# Fitting a nanobody to a Pseudomonas response regulator

How do you grip a surface that is both oily and acidic? This site on a Pseudomonas response regulator mixes leucines and aromatic rings with carboxylates, across helices and loops. The oily groups favor being buried, while the charges are costly to bury without a hydrogen-bonding partner.

Target sequence, possibly one domain of the protein: MQNKALRILVADEQHFHSMKIERDLNLLGYYRVAPVQSLRDLLQLVEYGDVPIDVLIVNAALGIQDHFDLISLCRYATQIRHALVYGQDLPAGFSCSAPAGRKVRANPTCLPDAASLRALMAQVDPWNRHLRRETASVH

Starting nanobody: EVQLVESGGGLVQAGGSLRLSCVASGITSNLLKMAWYRQPPGNERDWVATIGYLSTTYADSVKGRFTVSRDNAKNTLYLQMNSLEPEDTATYYCWDPARGIWGQGTLVTVSS

Backbone model:
Amino acid sequence: MQNKALRILVADEQHFHSMKIERDLNLLGYYRVAPVQSLRDLLQLVEYGDVPIDVLIVNAALGIQDHFDLISLCRYATQIRHALVYGQDLPAGFSCSAPAGRKVRANPTCLPDAASLRALMAQVDPWNRHLRRETASVH
Amino acid sequence: EVQLVESGGGLVQAGGSLRLSCVASGITSNLLKMAWYRQPPGNERDWVATIGYLSTTYADSVKGRFTVSRDNAKNTLYLQMNSLEPEDTATYYCWDPARGIWGQGTLVTVSS
Repeated sequence: MQNKALRILVADEQHFHSMKIERDLNLLGYYRVAPVQSLRDLLQLVEYGDVPIDVLIVNAALGIQDHFDLISLCRYATQIRHALVYGQDLPAGFSCSAPAGRKVRANPTCLPDAASLRALMAQVDPWNRHLRRETASVH
Repeated sequence: EVQLVESGGGLVQAGGSLRLSCVASGITSNLLKMAWYRQPPGNERDWVATIGYLSTTYADSVKGRFTVSRDNAKNTLYLQMNSLEPEDTATYYCWDPARGIWGQGTLVTVSS
């Protein structure tokens, strides 16, 4: 049912955060999940990676020490198809950035829970969007 | 809104050097992937150099003479131009491909 070929990247300095997110995604049927524990490693994959990242799940804290604009990276890098940025200190200018295309989403919690990850994957996985449309109104 | 403002252009003799600056203003943001272009009088804009997230690339005509760098804390992109030649005469523009914006340009004139 799920698109198991989706490449999902979890970028967080704390290993146990990535493990929890990966486990929750595995329970939803998504197994192509790779952790990244530093901004430098994330940037290497974005700049030099052979295959686009279908879904990036990134802790907003990853860019703070280097003054790096993670929001602009997620919004404008063509190698990133969809992103969820989470954390308690999301940049103030980001809160209204979900409108067009829904490429970049925000979650102000310390760590996204299973329900948040389920909602994310329901919106980015074409198979799940198709099923929801069959049961929803035209509007 | 982010605006790009180039500066540092002017008149210089062949063999001379010049350093251009491009300051991003309007909102605080890092310069992620940026480029320099130039437009010779009466011609189209030509690519000069690109600074990516981790690396830089140059047009063959400027390799070894031009160096691009940036200061993310100041939201400033630099172009160091050495061994200038009359064919380097152009208006130089910085380009932010992510936002689709150009600067207003700075004129460089290289006299023989």

Every structure and binding outcome here is computed from models, and none is measured. Numbering runs sequentially along each chain, with no antibody scheme. Mutations are always in the binder, and each trial is compared with the template, the best design so far.

## CDR2 and CDR3

Problem 1: The starting design has no reliable pose, so its contacts are unknown. What would you expect from Y53N in CDR2 with A98Q in CDR3?

Solution: Expect roughly unchanged binding. The model still cannot place the binder confidently, and the template stays.

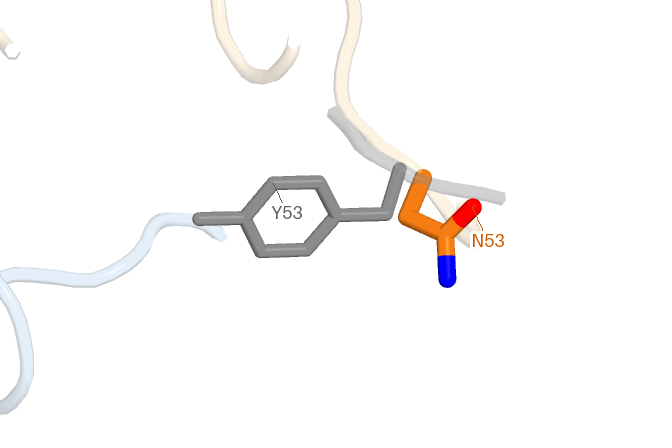
Y53N, with the old binder overlaid on the new pose and no target residue near enough to draw; close-ups show old side chains gray, new ones orange and target residues blue. In every panel, a dashed line is a polar contact in that particular model; the text goes by what most predictions agree on, which may be fewer bonds.

Problem 2: L54 and A98 have no known partners either. Estimate whether L54Q with A98L improves, impairs or maintains binding.

Solution: It is predicted to impair binding and is dropped. With no trustworthy pose, there are no contacts to explain why.

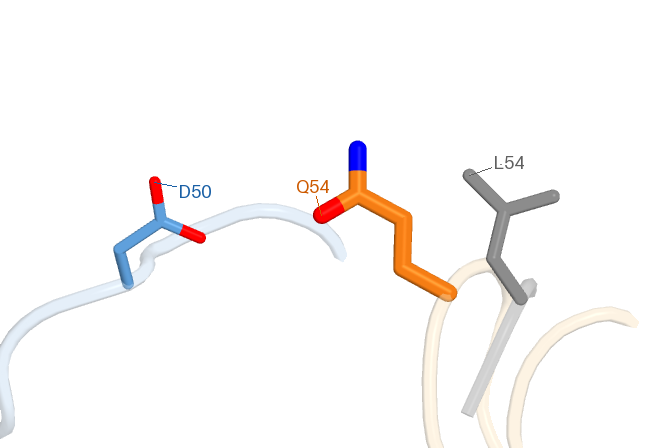
L54Q near target D50, with the old binder overlaid on the new pose.

Problem 3: Does P97I, at another unplaced CDR3 position, enhance predicted affinity?

Solution: Yes, it is enhanced in the model, and P97I enters the template. A pose emerges, although I97 has no lasting target contact. Removing proline's backbone constraint may let CDR3 take a more suitable shape.

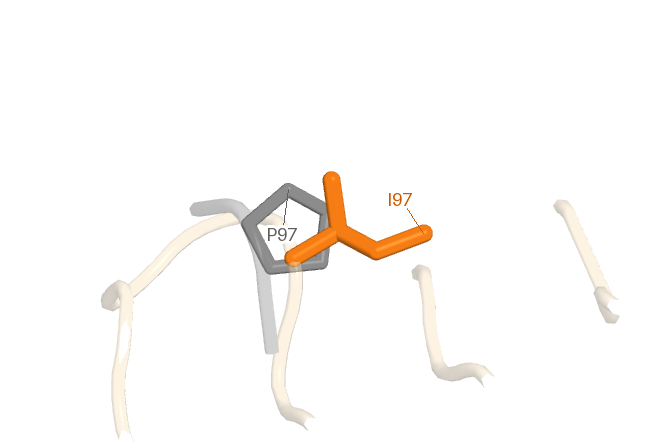
P97I, with no target residue near enough to draw.

## CDR2 and CDR1 across from the helices

Problem 4: Binder L54 rests against target L43, Q44 and Y48. Its backbone hydrogen-bonds to target E47, as does binder S55. Does L54F with S55M give better predicted affinity?

Solution: No, predicted affinity is far poorer, and the pose becomes uncertain. Phenylalanine may crowd the helix, and methionine cannot replace serine's hydroxyl. Either could be responsible.

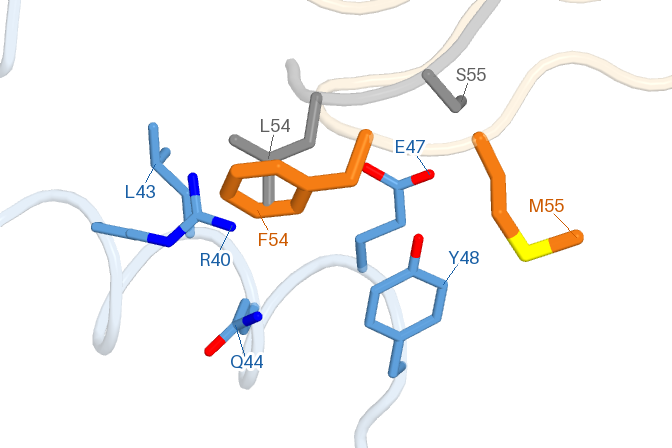
L54F and S55M beside target R40, L43, Q44, E47 and Y48.

Problem 5: Binder Y53 lies against target L43, V46, E47 and L73 and, like L54, bonds to E47 through its backbone. Y53F with L54Y: good idea or bad idea?

Solution: Bad idea, says the model: binding drops sharply and no clear pose survives. This trial and the previous one both put a ring at 54, suggesting limited room there, though the lost hydroxyl at 53 could also matter.

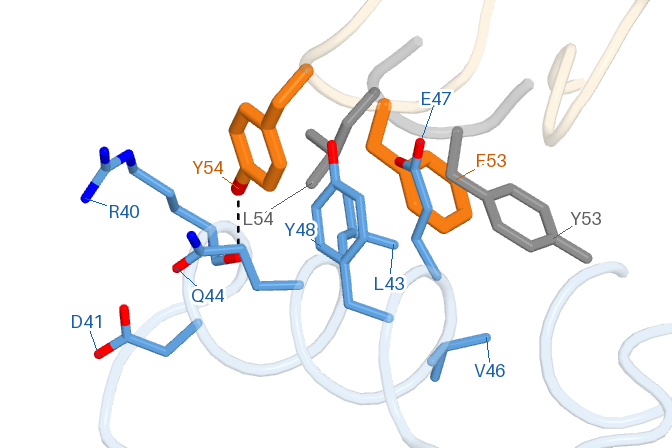
Y53F and L54Y with target residues including L43, Q44, V46, E47 and Y48.

Problem 6: Binder L32 in CDR1 covers target F68, S72 and L73, while binder G52 just grazes target E47. What would you expect from L32G with G52I?

Solution: Expect much weaker binding, with no dependable pose. Glycine strips away a hydrophobic contact, and a branched residue at 52 may strain CDR2. The pair cannot separate these effects.

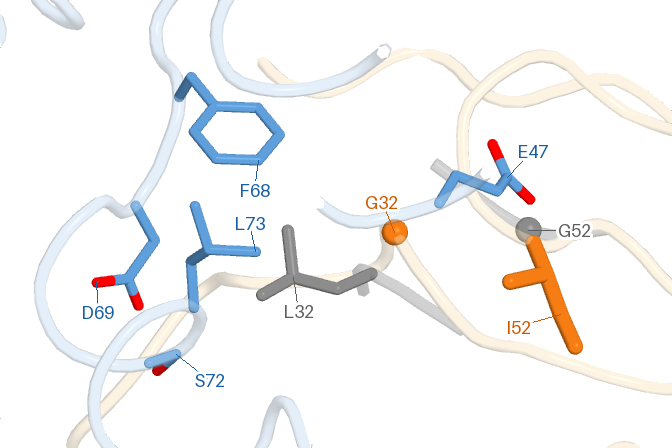
L32G and G52I overlaid on the earlier pose, with target E47, F68, D69, S72 and L73.

Problem 7: Binder S29 hydrogen-bonds to target D69, and binder S55 to target E47. Estimate the effect of S29R with S55W.

Solution: The pair is predicted to impair binding severely, leaving the pose unresolved. Arginine might seem a match for aspartate, but both replacements are bulky, and tryptophan may not fit where serine meets E47.

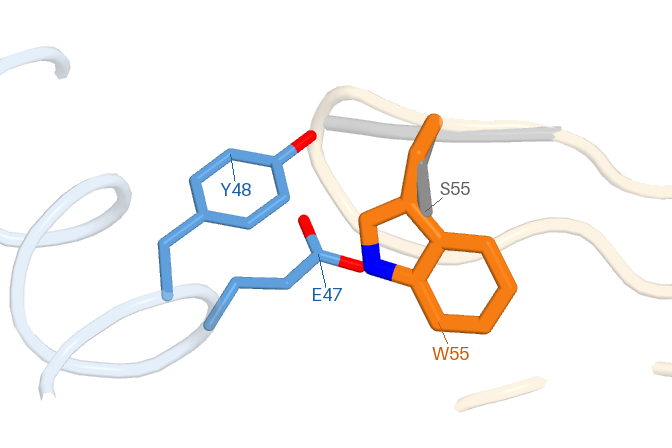
S55W overlaid on the earlier pose, beside target E47 and Y48.

Problem 8: Binder I27 has no regular partner, while Y53 spans target L43, V46, E47 and L73. Does I27S with Y53T enhance predicted affinity?

Solution: No, it is diminished in the model, and the template stays. The binder docks differently, with T53 only brushing target Y48 and S27 still unengaged. Losing the ring's broad surface is the likelier cause.

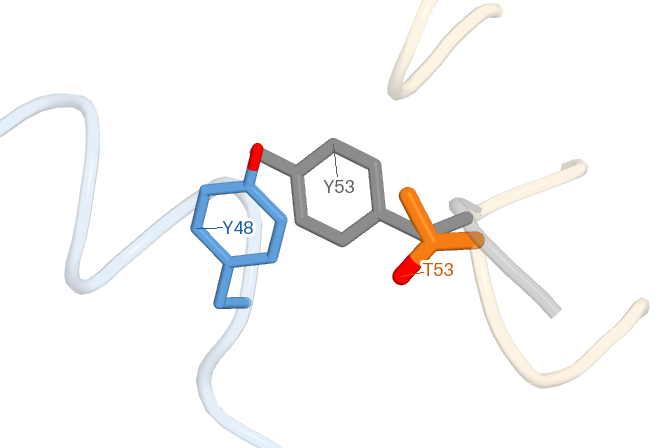
Y53T near target Y48, with the old binder overlaid on the new pose.

## CDR1 and the target surface around D69

Problem 9: Binder N30 bonds to the backbone of target H67 and leans on target D69. Binder T57 has no consistent contact. Does N30S with T57S give better predicted affinity?

Solution: Yes, predicted affinity is better, and both are kept. S30 hydrogen-bonds to D69 while still lying against it, and S57 stays free. Binder S55 adds a backbone bond to target E47, though binder R99 loses its bond to target S72. A short hydroxyl plausibly suits the aspartate, but T57S may contribute too.

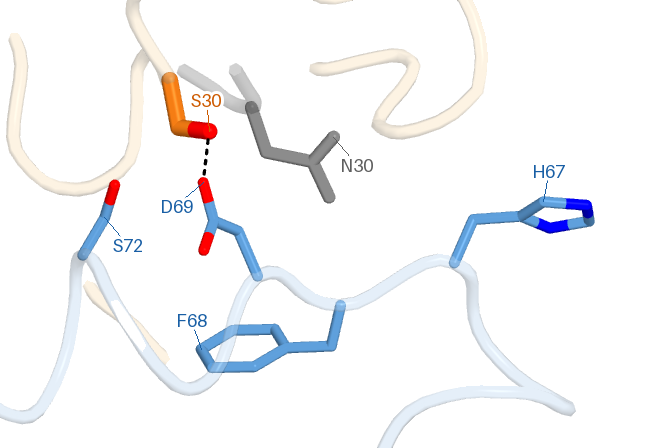
N30S with target H67, F68, D69 and S72.

Problem 10: Neither T28 nor G100 of the binder holds a target contact. T28G with G100K: good idea or bad idea?

Solution: Good idea: predicted affinity rises, and both join the template. G28 skims target S72, and K100 has no stable partner. Binder L32 trades target F68 for Y76, binder Y53 picks up F68, and the S55 backbone bond disappears. Glycine may help CDR1 settle, or lysine may complement the acidic site from a distance.

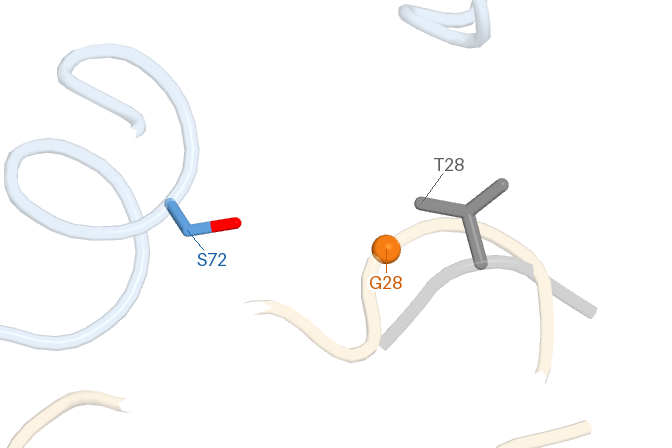
T28G near target S72.

Problem 11: Binder L32 now sits on target S72, L73 and Y76, while I27 remains unengaged. What would you expect from I27V with L32V?

Solution: Expect weaker binding, so the template stays. V27 finds no partner, V32 scarcely reaches S72 and Y76, and binder Y53 slips off target V46 and E47. Valine is probably too short for position 32, though I27V is not tested separately.

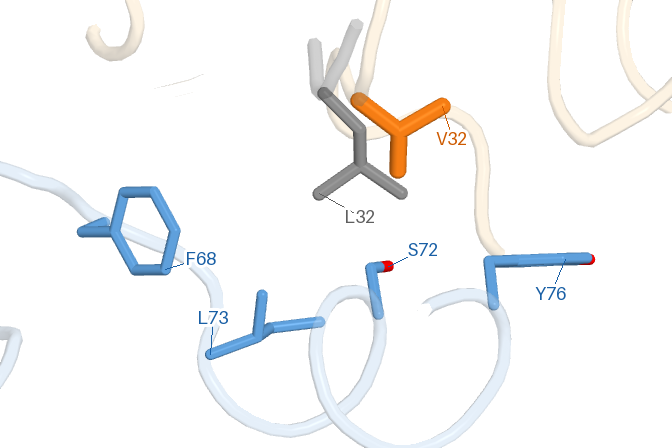
L32V with target F68, S72, L73 and Y76.

Problem 12: Starting from the same leucine on target S72, L73 and Y76, estimate the effect of L32R alone.

Solution: It is predicted to impair binding and is dropped. The pose shifts as R32 bonds to the backbone of target V46, E47 and G49 and lies along E47 and Q79. CDR1 gains bonds to target T78, but binder S30 leaves target D69 and binder L54 leaves target Q44. The new polar contacts apparently cannot repay the loss of the original fit.

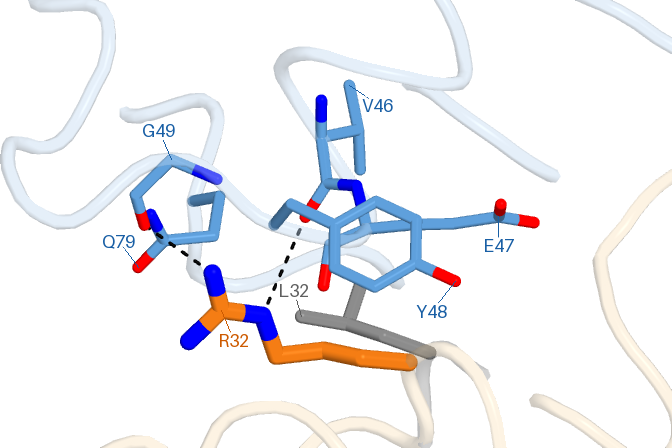
L32R with target V46, E47, Y48, G49 and Q79, the old binder overlaid on the new pose.

## Around the acids E47 and D69

Problem 13: Binder L54 contacts target R40, L43, Q44 and Y48, with a backbone bond to E47. Does L54T enhance predicted affinity?

Solution: No, it is comparable in the model, so leucine stays. T54 retains L43, Q44 and the backbone bond, gives up R40 and Y48, and adds a side-chain bond to E47. The polar gain seems to offset the lost packing.

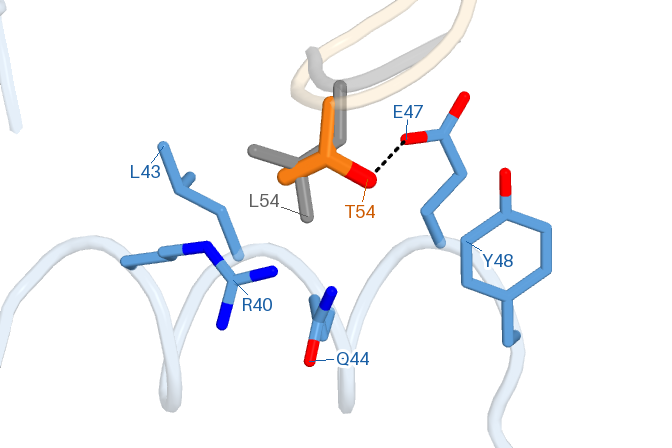
L54T with target R40, L43, Q44, E47 and Y48.

Problem 14: In this template, neither S29 nor L31 keeps hold of the target. Does S29A with L31I give better predicted affinity?

Solution: Yes, predicted affinity is better, and both are carried forward. A29 lightly touches target D69, while I31 has no steady partner. Binder L32 returns from target Y76 to F68, and binder R99 regains its bond to target S72. The benefit may come indirectly, through the shape of CDR1.

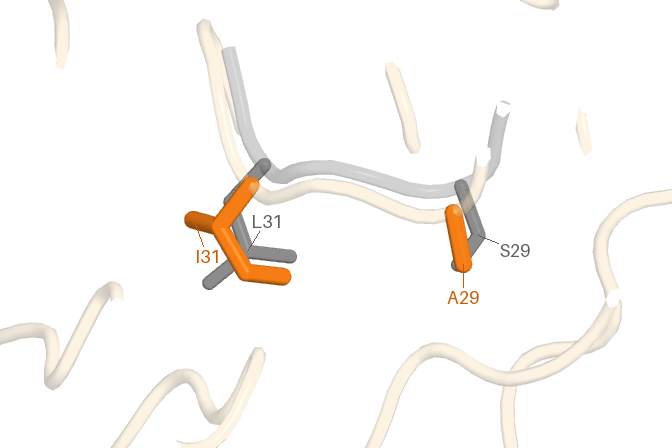
S29A and L31I, with no target residue near enough to draw.

Problem 15: Binder S30 nestles against target D69 and hydrogen-bonds to it. S30D: good idea or bad idea?

Solution: Bad idea: predicted binding falls steeply. D30 gains a bond to target S72 but sits close against D69. Repulsion between the carboxylates is the likely cause, and it fits the tolerance of neutral asparagine and serine here.

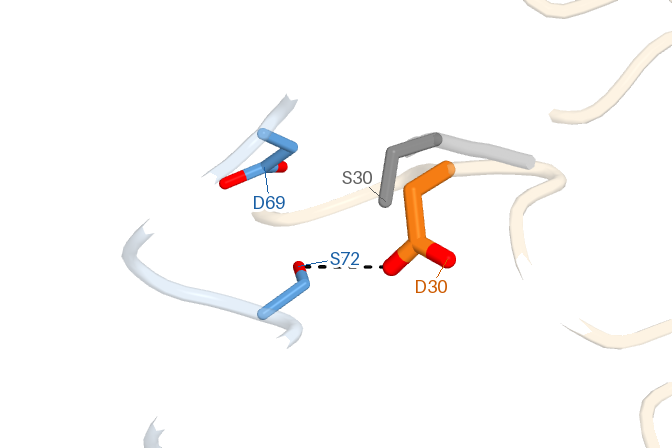
S30D with target D69 and S72.

Problem 16: Binder G52 makes only glancing contact with target E47. What would you expect from G52R?

Solution: Expect roughly unchanged binding, so glycine stays. R52 lies against E47 and forms a salt bridge, but binder L32 loses target L73. That loss, plus the cost of shedding water from the charges, may cancel the gain.

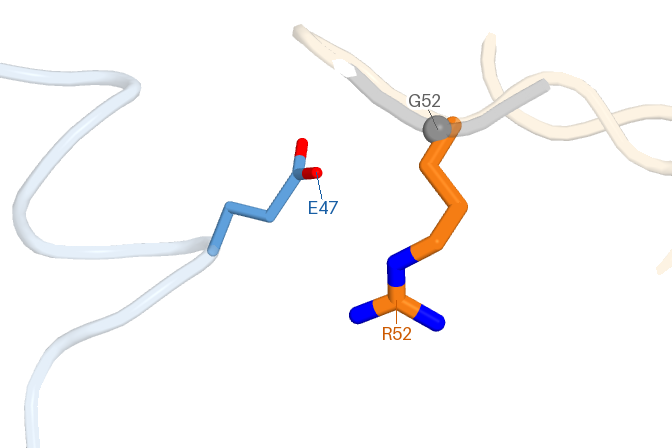
G52R beside target E47.

Problem 17: Binder Y53 covers target L43, V46, E47 and L73, and binder S55 bonds to E47 through backbone and side chain. Estimate the effect of Y53N with S55N.

Solution: The pair is predicted to impair binding greatly. N53 touches target L43 and F68 and bonds to E47, while N55 turns to target Y48. Binder K33 gains a salt bridge to E47, but L54 loses its backbone bond there and L32 loses target L73. Y53N made little difference in the unplaced starting design; here there is probably a fit to disrupt, though S55N may share the blame.

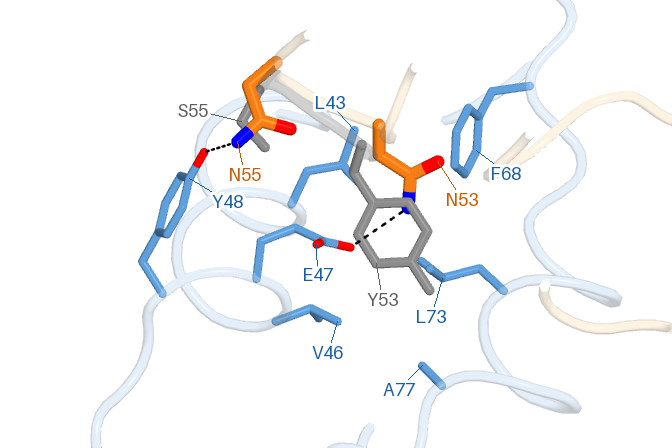
Y53N and S55N with target L43, V46, E47, Y48, F68, L73 and A77.

## CDR3 at Y76

Problem 18: Binder A98 rests on the ring of target Y76. Does A98S enhance predicted affinity?

Solution: No, it is comparable in the model, and alanine stays. S98 keeps the contact, while binder L32 exchanges target F68 and L73 for Y76. Either small side chain appears to fit.

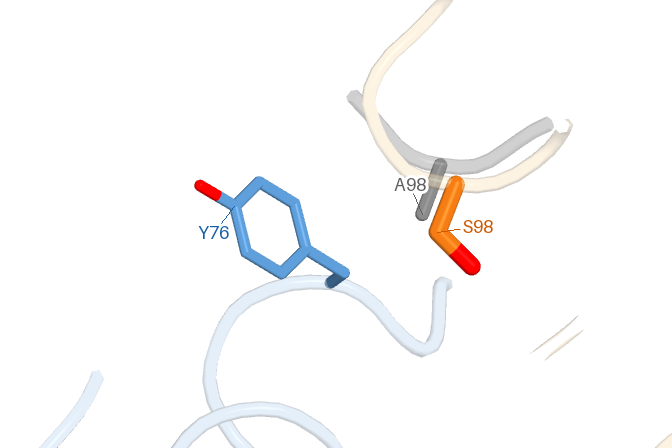
A98S beside target Y76.

## The whole interface

The best design comes from trial 14 and carries T28G, S29A, N30S, L31I, T57S, P97I and G100K. It has a confidently modeled interface and is predicted to bind far better than the start.

Final nanobody: EVQLVESGGGLVQAGGSLRLSCVASGIGASILKMAWYRQPPGNERDWVATIGYLSTSYADSVKGRFTVSRDNAKNTLYLQMNSLEPEDTATYYCWDIARKIWGQGTLVTVSS

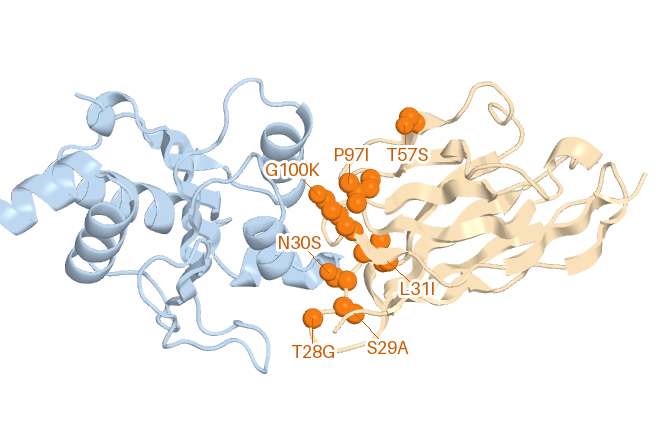
The final complex, with the target pale blue, the binder pale orange and side chains that differ from the start as orange spheres.

The predictions favor a hydrophobic center: a broad ring at binder 53 over target L43, V46 and L73, and leucine at binder 32 against target F68, S72 and L73. Binder 54 takes leucine or threonine along target L43 and Q44.

For the acids, they favor small, neutral hydrogen-bond donors. Binder S30 meets target D69, while binder S55 and the backbone of 53 to 55 hold target E47. At the edges, a small residue at binder 98 and R99 rest on target Y76, with R99 also bonding to target S72. Binder framework residues N72 and A73 touch target H67, and N72 bonds to the backbone of target D66. Replacing proline at binder 97 helps despite its lack of contact.

The models argue against an acid at binder 30 or arginine at 32. On the weaker evidence of paired mutations, they also disfavor shrinking 32 or 53, putting rings at 54 and giving up serine at 55. A new salt bridge to target E47 brings no predicted gain in these trials, where it comes with lost hydrophobic packing.